Researcher: The target is the toxin ParE from Rhodobacterales: MSNVQFTNAARKDLREIFTYTTKTWGIVQARQYSEQLKQHTIAIGELRAHSKPILGASADVHQSHCRKHIFVFERKGDKVLIVRILHEAMDIPRHLKLDS

The starting minibinder is: NVDFREVMEMVMDYREMIAADLEDPDVDRADLRDEVRDLLTVNDEFMDAIDGSDAYDEYADLREEAEALRDYLEDLLERLQ

Modeller: All structures and binding outcomes here are computed predictions, and none comes from an assay.

Researcher: The first step mutates binder helices 1 and 2, with no reliable starting contacts. Is E6→T + M17→L + E35→N + D38→E a poorer binder?

Modeller: Yes, it is predicted to be poorer. Neither design docks convincingly, so contacts cannot explain why.

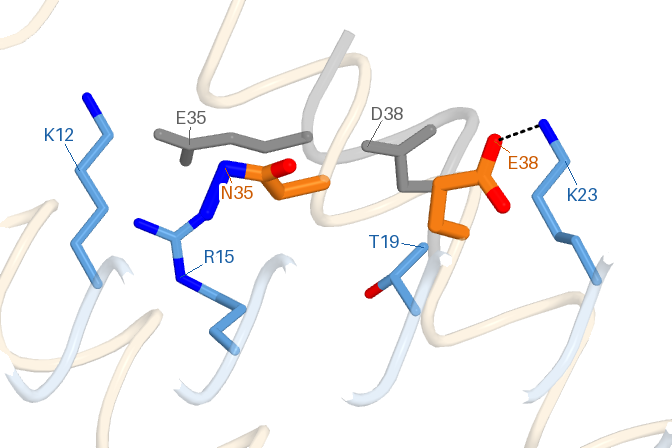
D38→E and E35→N with target K12, R15, T19 and K23; old side chains are gray, new ones orange and target residues blue. In every panel, a dashed line is a polar contact in that particular model; the text follows the consensus of the predictions, so the two can differ.

Researcher: From the same undocked start, is E6→Y + M17→Y + E35→S + F46→A a gain, a loss or neutral?

Modeller: A predicted loss, again without a trustworthy binding mode.

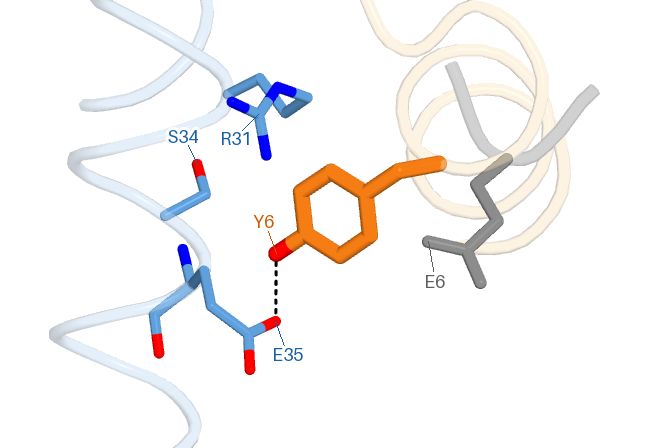
E6→Y with target R31, S34 and E35.

Researcher: Does M17→L + V42→F + F46→H + A49→I, mostly in helix 2, compromise recognition?

Modeller: Yes, predicted recognition worsens. The placement remains too uncertain to interpret.

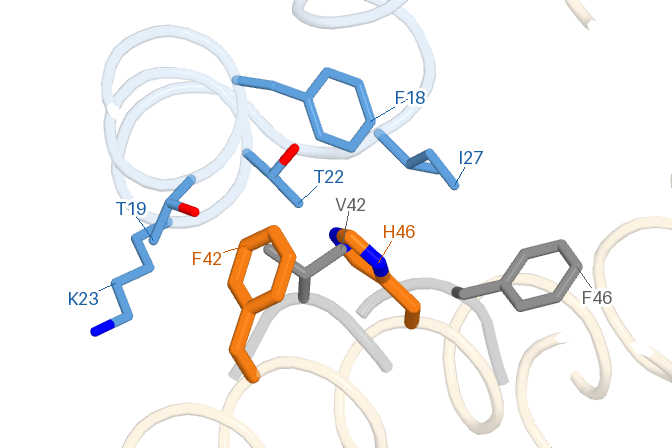
V42→F and F46→H with target F18, T19, T22, K23 and I27.

Researcher: Is M17→E alone, in helix 1, a poorer binder than the start?

Modeller: No, it is predicted to be better and becomes the incumbent. The binder now docks, with E17 forming salt bridges to target R11 and R15. A carboxylate probably anchors this positive patch as methionine cannot.

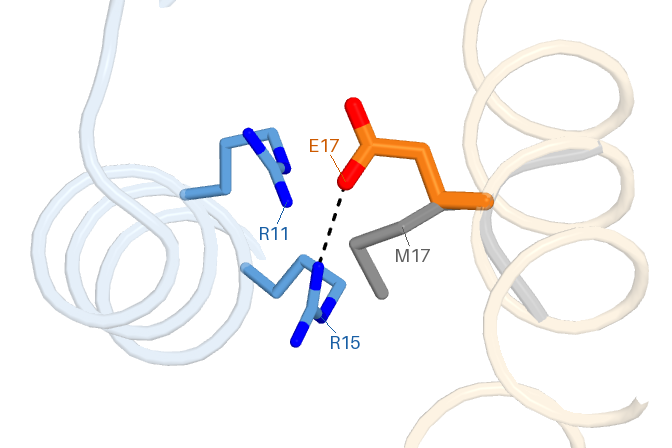
M17→E with target R11 and R15, the old binder laid onto the new pose.

Researcher: Next is E6→F + D21→Q + D38→N + V42→Y. Binder E6 and D21 pair with target R31 and R15 respectively, D38 touches T19, and V42 rests against F18, T19 and T22. Gain, loss or neutral?

Modeller: A large predicted loss, with no reliable docking left. Removing acids facing a basic surface and enlarging residue 42 could both contribute.

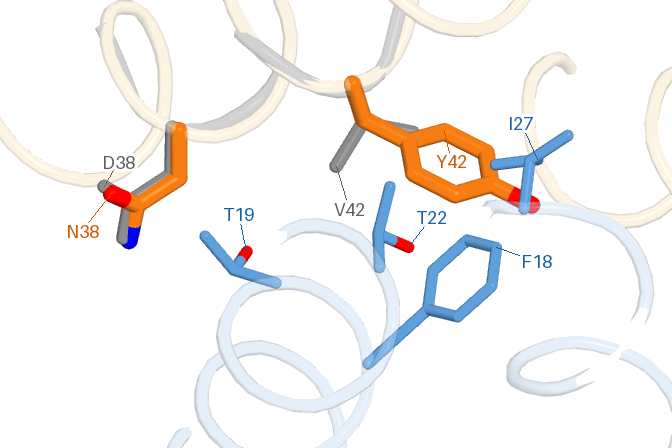
V42→Y and D38→N with target F18, T19, T22 and I27, the variant laid onto the earlier pose.

Researcher: Does M10→L + Y14→W + E17→D + V42→I compromise recognition? Besides the E17 and V42 contacts, binder M10 touches target F18, R31 and S34, and Y14 touches R15.

Modeller: No, predicted recognition is essentially unaffected, and the incumbent stays. L10 keeps only F18, W14 keeps R15, the shorter D17 bridges only to R15, and I42 loses T19. Preserving each side chain's character may make this tolerable.

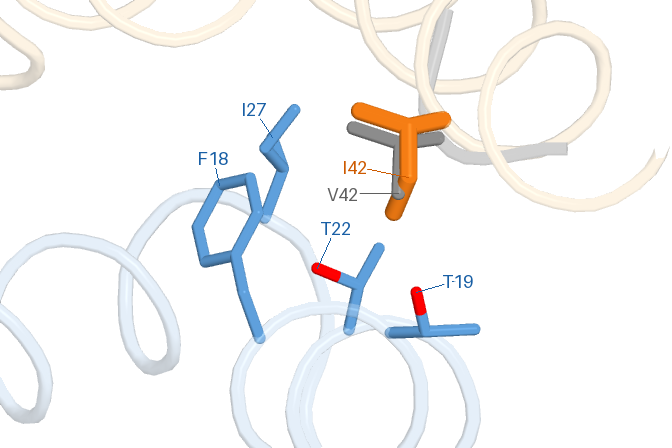
V42→I with target F18, T19, T22 and I27.

Researcher: In helix 1, V2 touches target V28 and Y14 lies against R15. Is V2→T + Y14→F a poorer binder?

Modeller: No, it is predicted to be far better, and both mutations carry forward. T2 has no lasting contact, while F14 meets target R15 and F18. Binder D38 also gains a salt bridge to K23. Dropping the hydroxyl may let the ring settle against F18, although neither mutation is isolated.

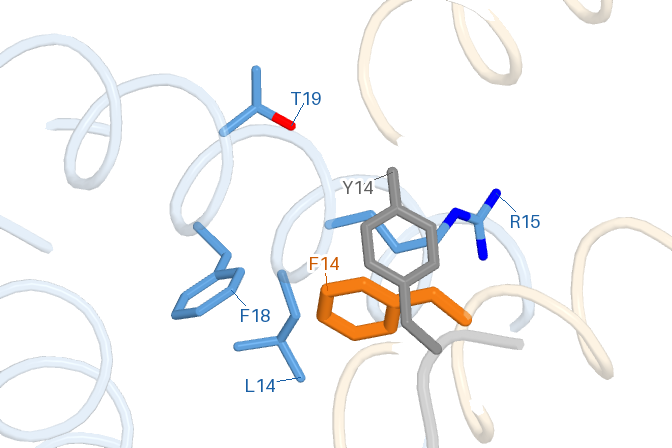
Y14→F with target L14, R15, F18 and T19.

Researcher: D31, in helix 2, forms a salt bridge with target K12. How would you label D31→E?

Modeller: A predicted loss. E31 touches K12 but loses the bridge, suggesting that the extra methylene misplaces the charge.

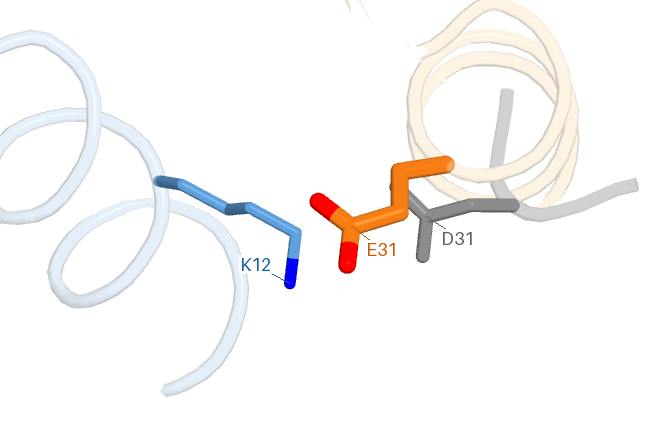
D31→E with target K12.

Researcher: T41, also in helix 2, touches target K23. Does T41→Y compromise recognition?

Modeller: Yes, in the prediction. Y41 adds target T22, but binder D3, F14 and E35 lose packing against R31, F18 and K12 respectively. The ring may shift the binder's seating in this background.

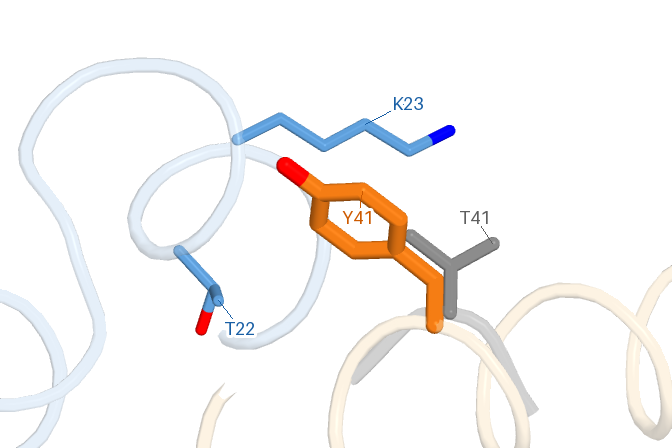
T41→Y with target T22 and K23.

Researcher: Is V7→I + M10→I + D21→A + T41→Y a poorer binder? Binder V7 touches target I27 and R31, M10 touches F18 and S34, D21 pairs with R15, and T41 meets K23.

Modeller: No, it is predicted to be better and becomes the incumbent. I7 retains its partners, I10 meets F18 and R31, A21 loses contact, and Y41 covers T22 and K23. Binder E45 gains I27. Since Y41 alone hurts, the accompanying mutations apparently accommodate or outweigh it, perhaps through better hydrophobic fit.

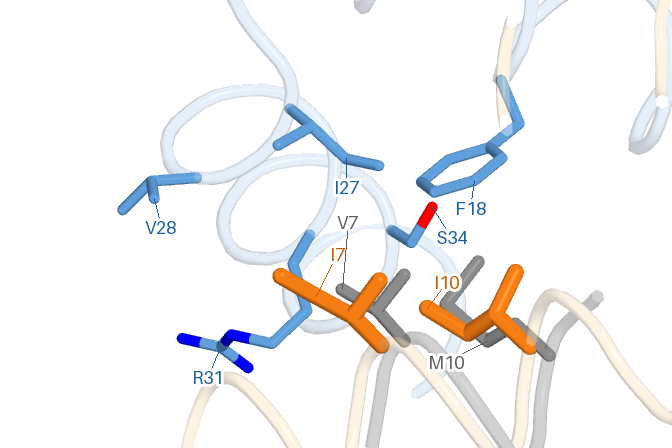
M10→I and V7→I with target F18, I27, V28, R31 and S34.

Researcher: Binder E6, E17 and D31 pair with target R31, R15 and K12 respectively, and D38 touches T19. Is E6→Q + E17→Y + D31→W + D38→S a gain, a loss or neutral?

Modeller: A large predicted loss. Q6 and Y17 offer hydrogen bonds in place of salt bridges, while W31 and S38 only graze their partners. Binder E35 also loses its bridge to R15. Stripping so much complementary charge is the likely cause.

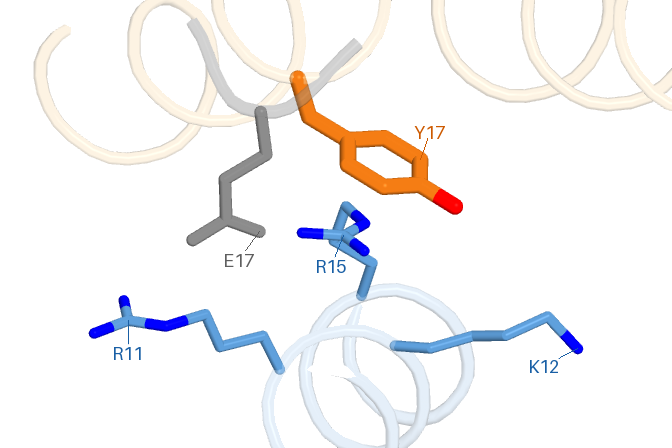
E17→Y with target R11, K12 and R15.

Researcher: Does E6→A + D13→E + L22→A + D75→A compromise recognition? E6 pairs with target R31; the others, in helices 1 and 3, make no steady contact.

Modeller: No, predicted recognition improves, giving a new incumbent. A6 touches R31 without a salt bridge, and the other mutated residues stay out of contact. Binder F14 regains target F18, and I18 meets R15. The E6 bridge seems dispensable, perhaps because binder D3 also pairs with R31, but no single mutation can take credit.

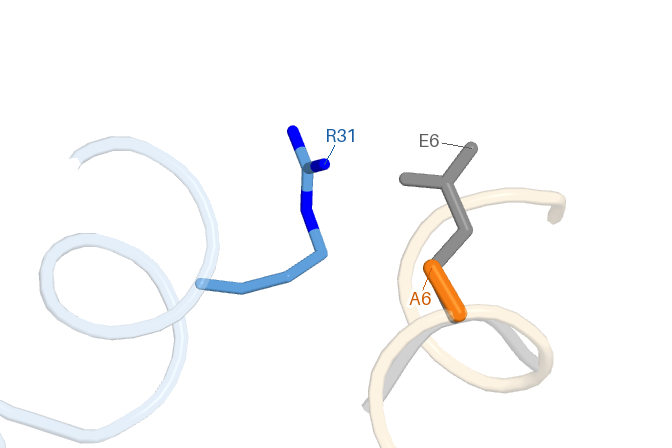
E6→A with target R31.

Researcher: With A6 against target R31, is A6→P a poorer binder?

Modeller: No, it is predicted to be equivalent, so alanine stays. P6 touches R31, although binder D3 loses its bridge there. Proline may be tolerated this near the helix's start.

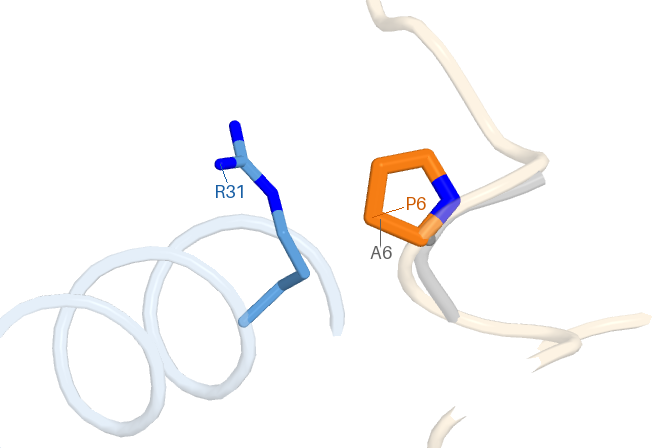
A6→P with target R31.

Researcher: How would you label A6→G + F46→Y? A6 touches target R31, and F46, in helix 2, only brushes I27.

Modeller: Neutral in the prediction, and not kept. G6 hardly reaches R31, while Y46 packs against I27 and binder E45 loses that contact. These shifts may offset each other.

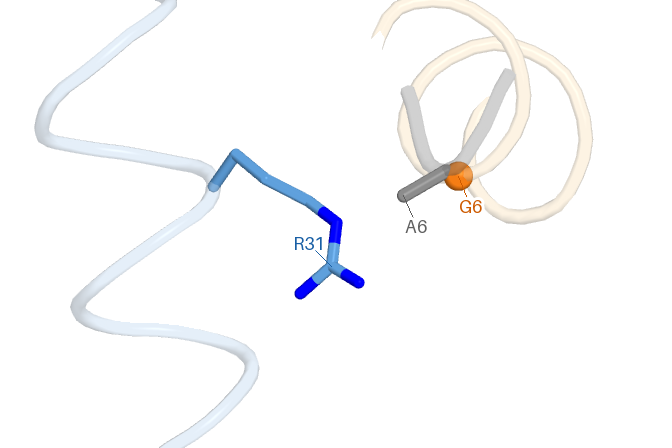
A6→G with target R31.

Researcher: Does I7→D + I10→L + E17→Q + E35→Y compromise recognition? Binder I7 touches target I27 and R31, and I10 touches F18. E17 and E35 both pair with R15 and touch R11 and K12 respectively.

Modeller: Yes, predicted recognition suffers badly, and no dependable binding mode remains. Placing a charge beside I27 and removing the acids around R15 are both plausible causes.

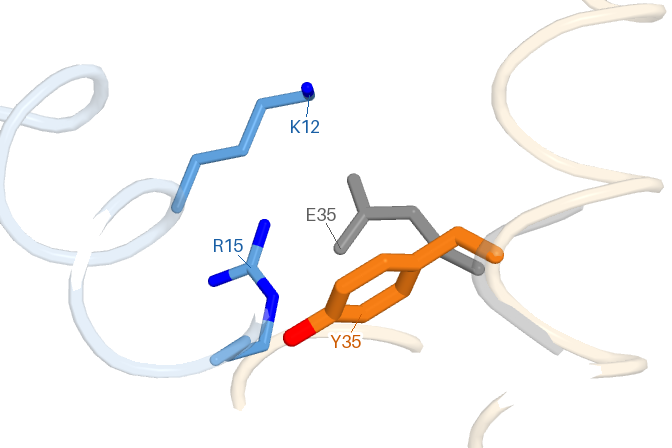
E35→Y with target K12 and R15, the variant laid onto the earlier pose.

Researcher: Is E23→R + Y41→F + G52→Q + E58→D a poorer binder? Of these, only Y41 steadily touches the target, at K23.

Modeller: No, it is predicted to be equivalent, and the incumbent stays. F41 meets target T22 and K23, so the hydroxyl seems unnecessary. The other mutated residues remain out of contact.

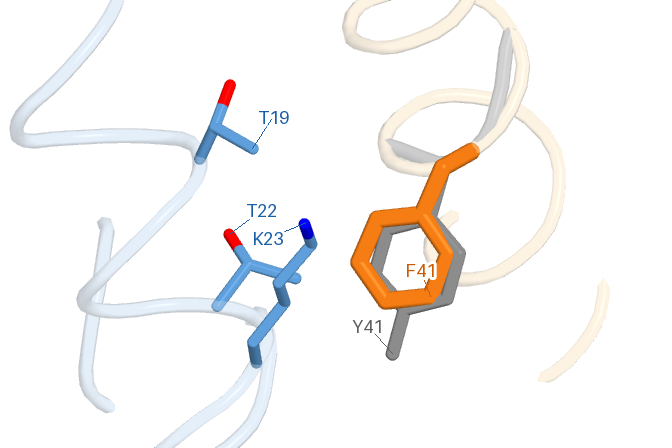
Y41→F with target T19, T22 and K23.

Researcher: Binder D3 pairs with target R31, while E35 pairs with R15 and touches K12. Is D3→E + E35→P a gain, a loss or neutral?

Modeller: A predicted loss. E3 keeps its bridge, but P35 loses its contacts and binder I18 leaves R15. Proline is the likelier culprit, since it removes a charge and may distort helix 2.

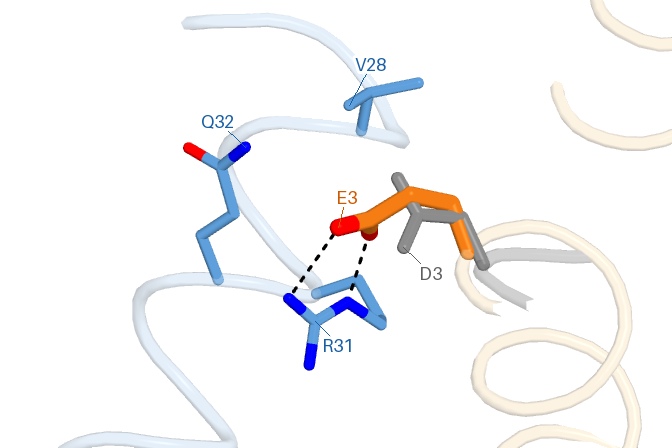
D3→E with target V28, R31 and Q32.

Researcher: V42 sits against target F18, T19 and T22. Does V42→F compromise recognition?

Modeller: Yes, severely in the prediction. F42 keeps F18 and T22 but loses T19. Binder A6 and E45 lose target R31 and I27 respectively, and binder D31 approaches the like-charged target E16. The ring is probably too bulky and displaces the binder.

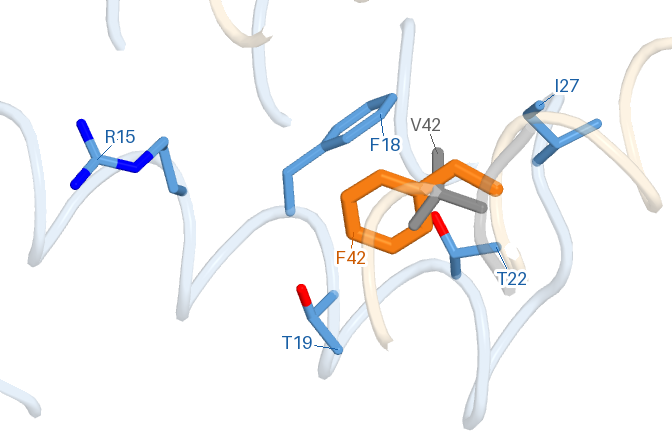
V42→F with target R15, F18, T19, T22 and I27.

Researcher: Which design is best overall?

Modeller: The incumbent from the E6→A step, predicted to bind far better than the start, with a confidently modelled interface: NTDFRAIMEIVMEFREEIAAAAEDPDVDRADLRDEVRDLLYVNDEFMDAIDGSDAYDEYADLREEAEALRDYLEALLERLQ

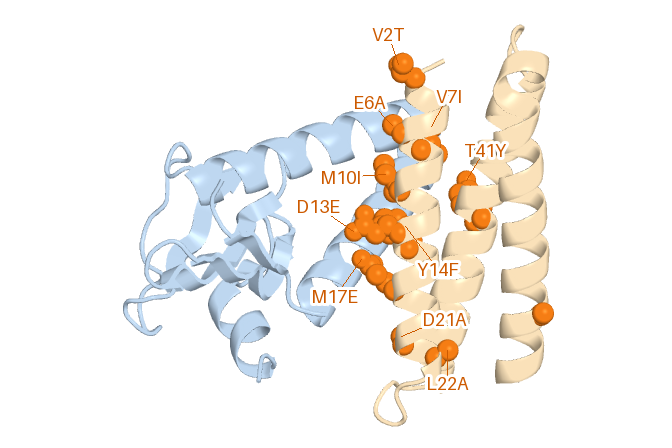
The final complex, with the target pale blue, the binder pale orange and side chains that differ from the start as orange spheres.

Researcher: What does this target want from a binder?

Modeller: The predictions favor hydrophobic packing bordered by acids. Binder I7, I10, F14 and V42 cover the target's surface around F18, T22 and I27. Position 42 suits a compact branched side chain, while position 6 tolerates small uncharged ones. An aromatic at 41 fits against target K23, though its value depends on the accompanying mutations.

Among the acids, binder E17 and E35 pair with target R15, D31 with K12, D38 with K23, and D3 with R31. Single mutations support glutamate at 17 and the shorter aspartate at 31. The predictions disfavor aromatics at 42 and, on evidence from combined mutations only, a charge at 7, proline at 35, or removing several of the acids that face target K12 and R15.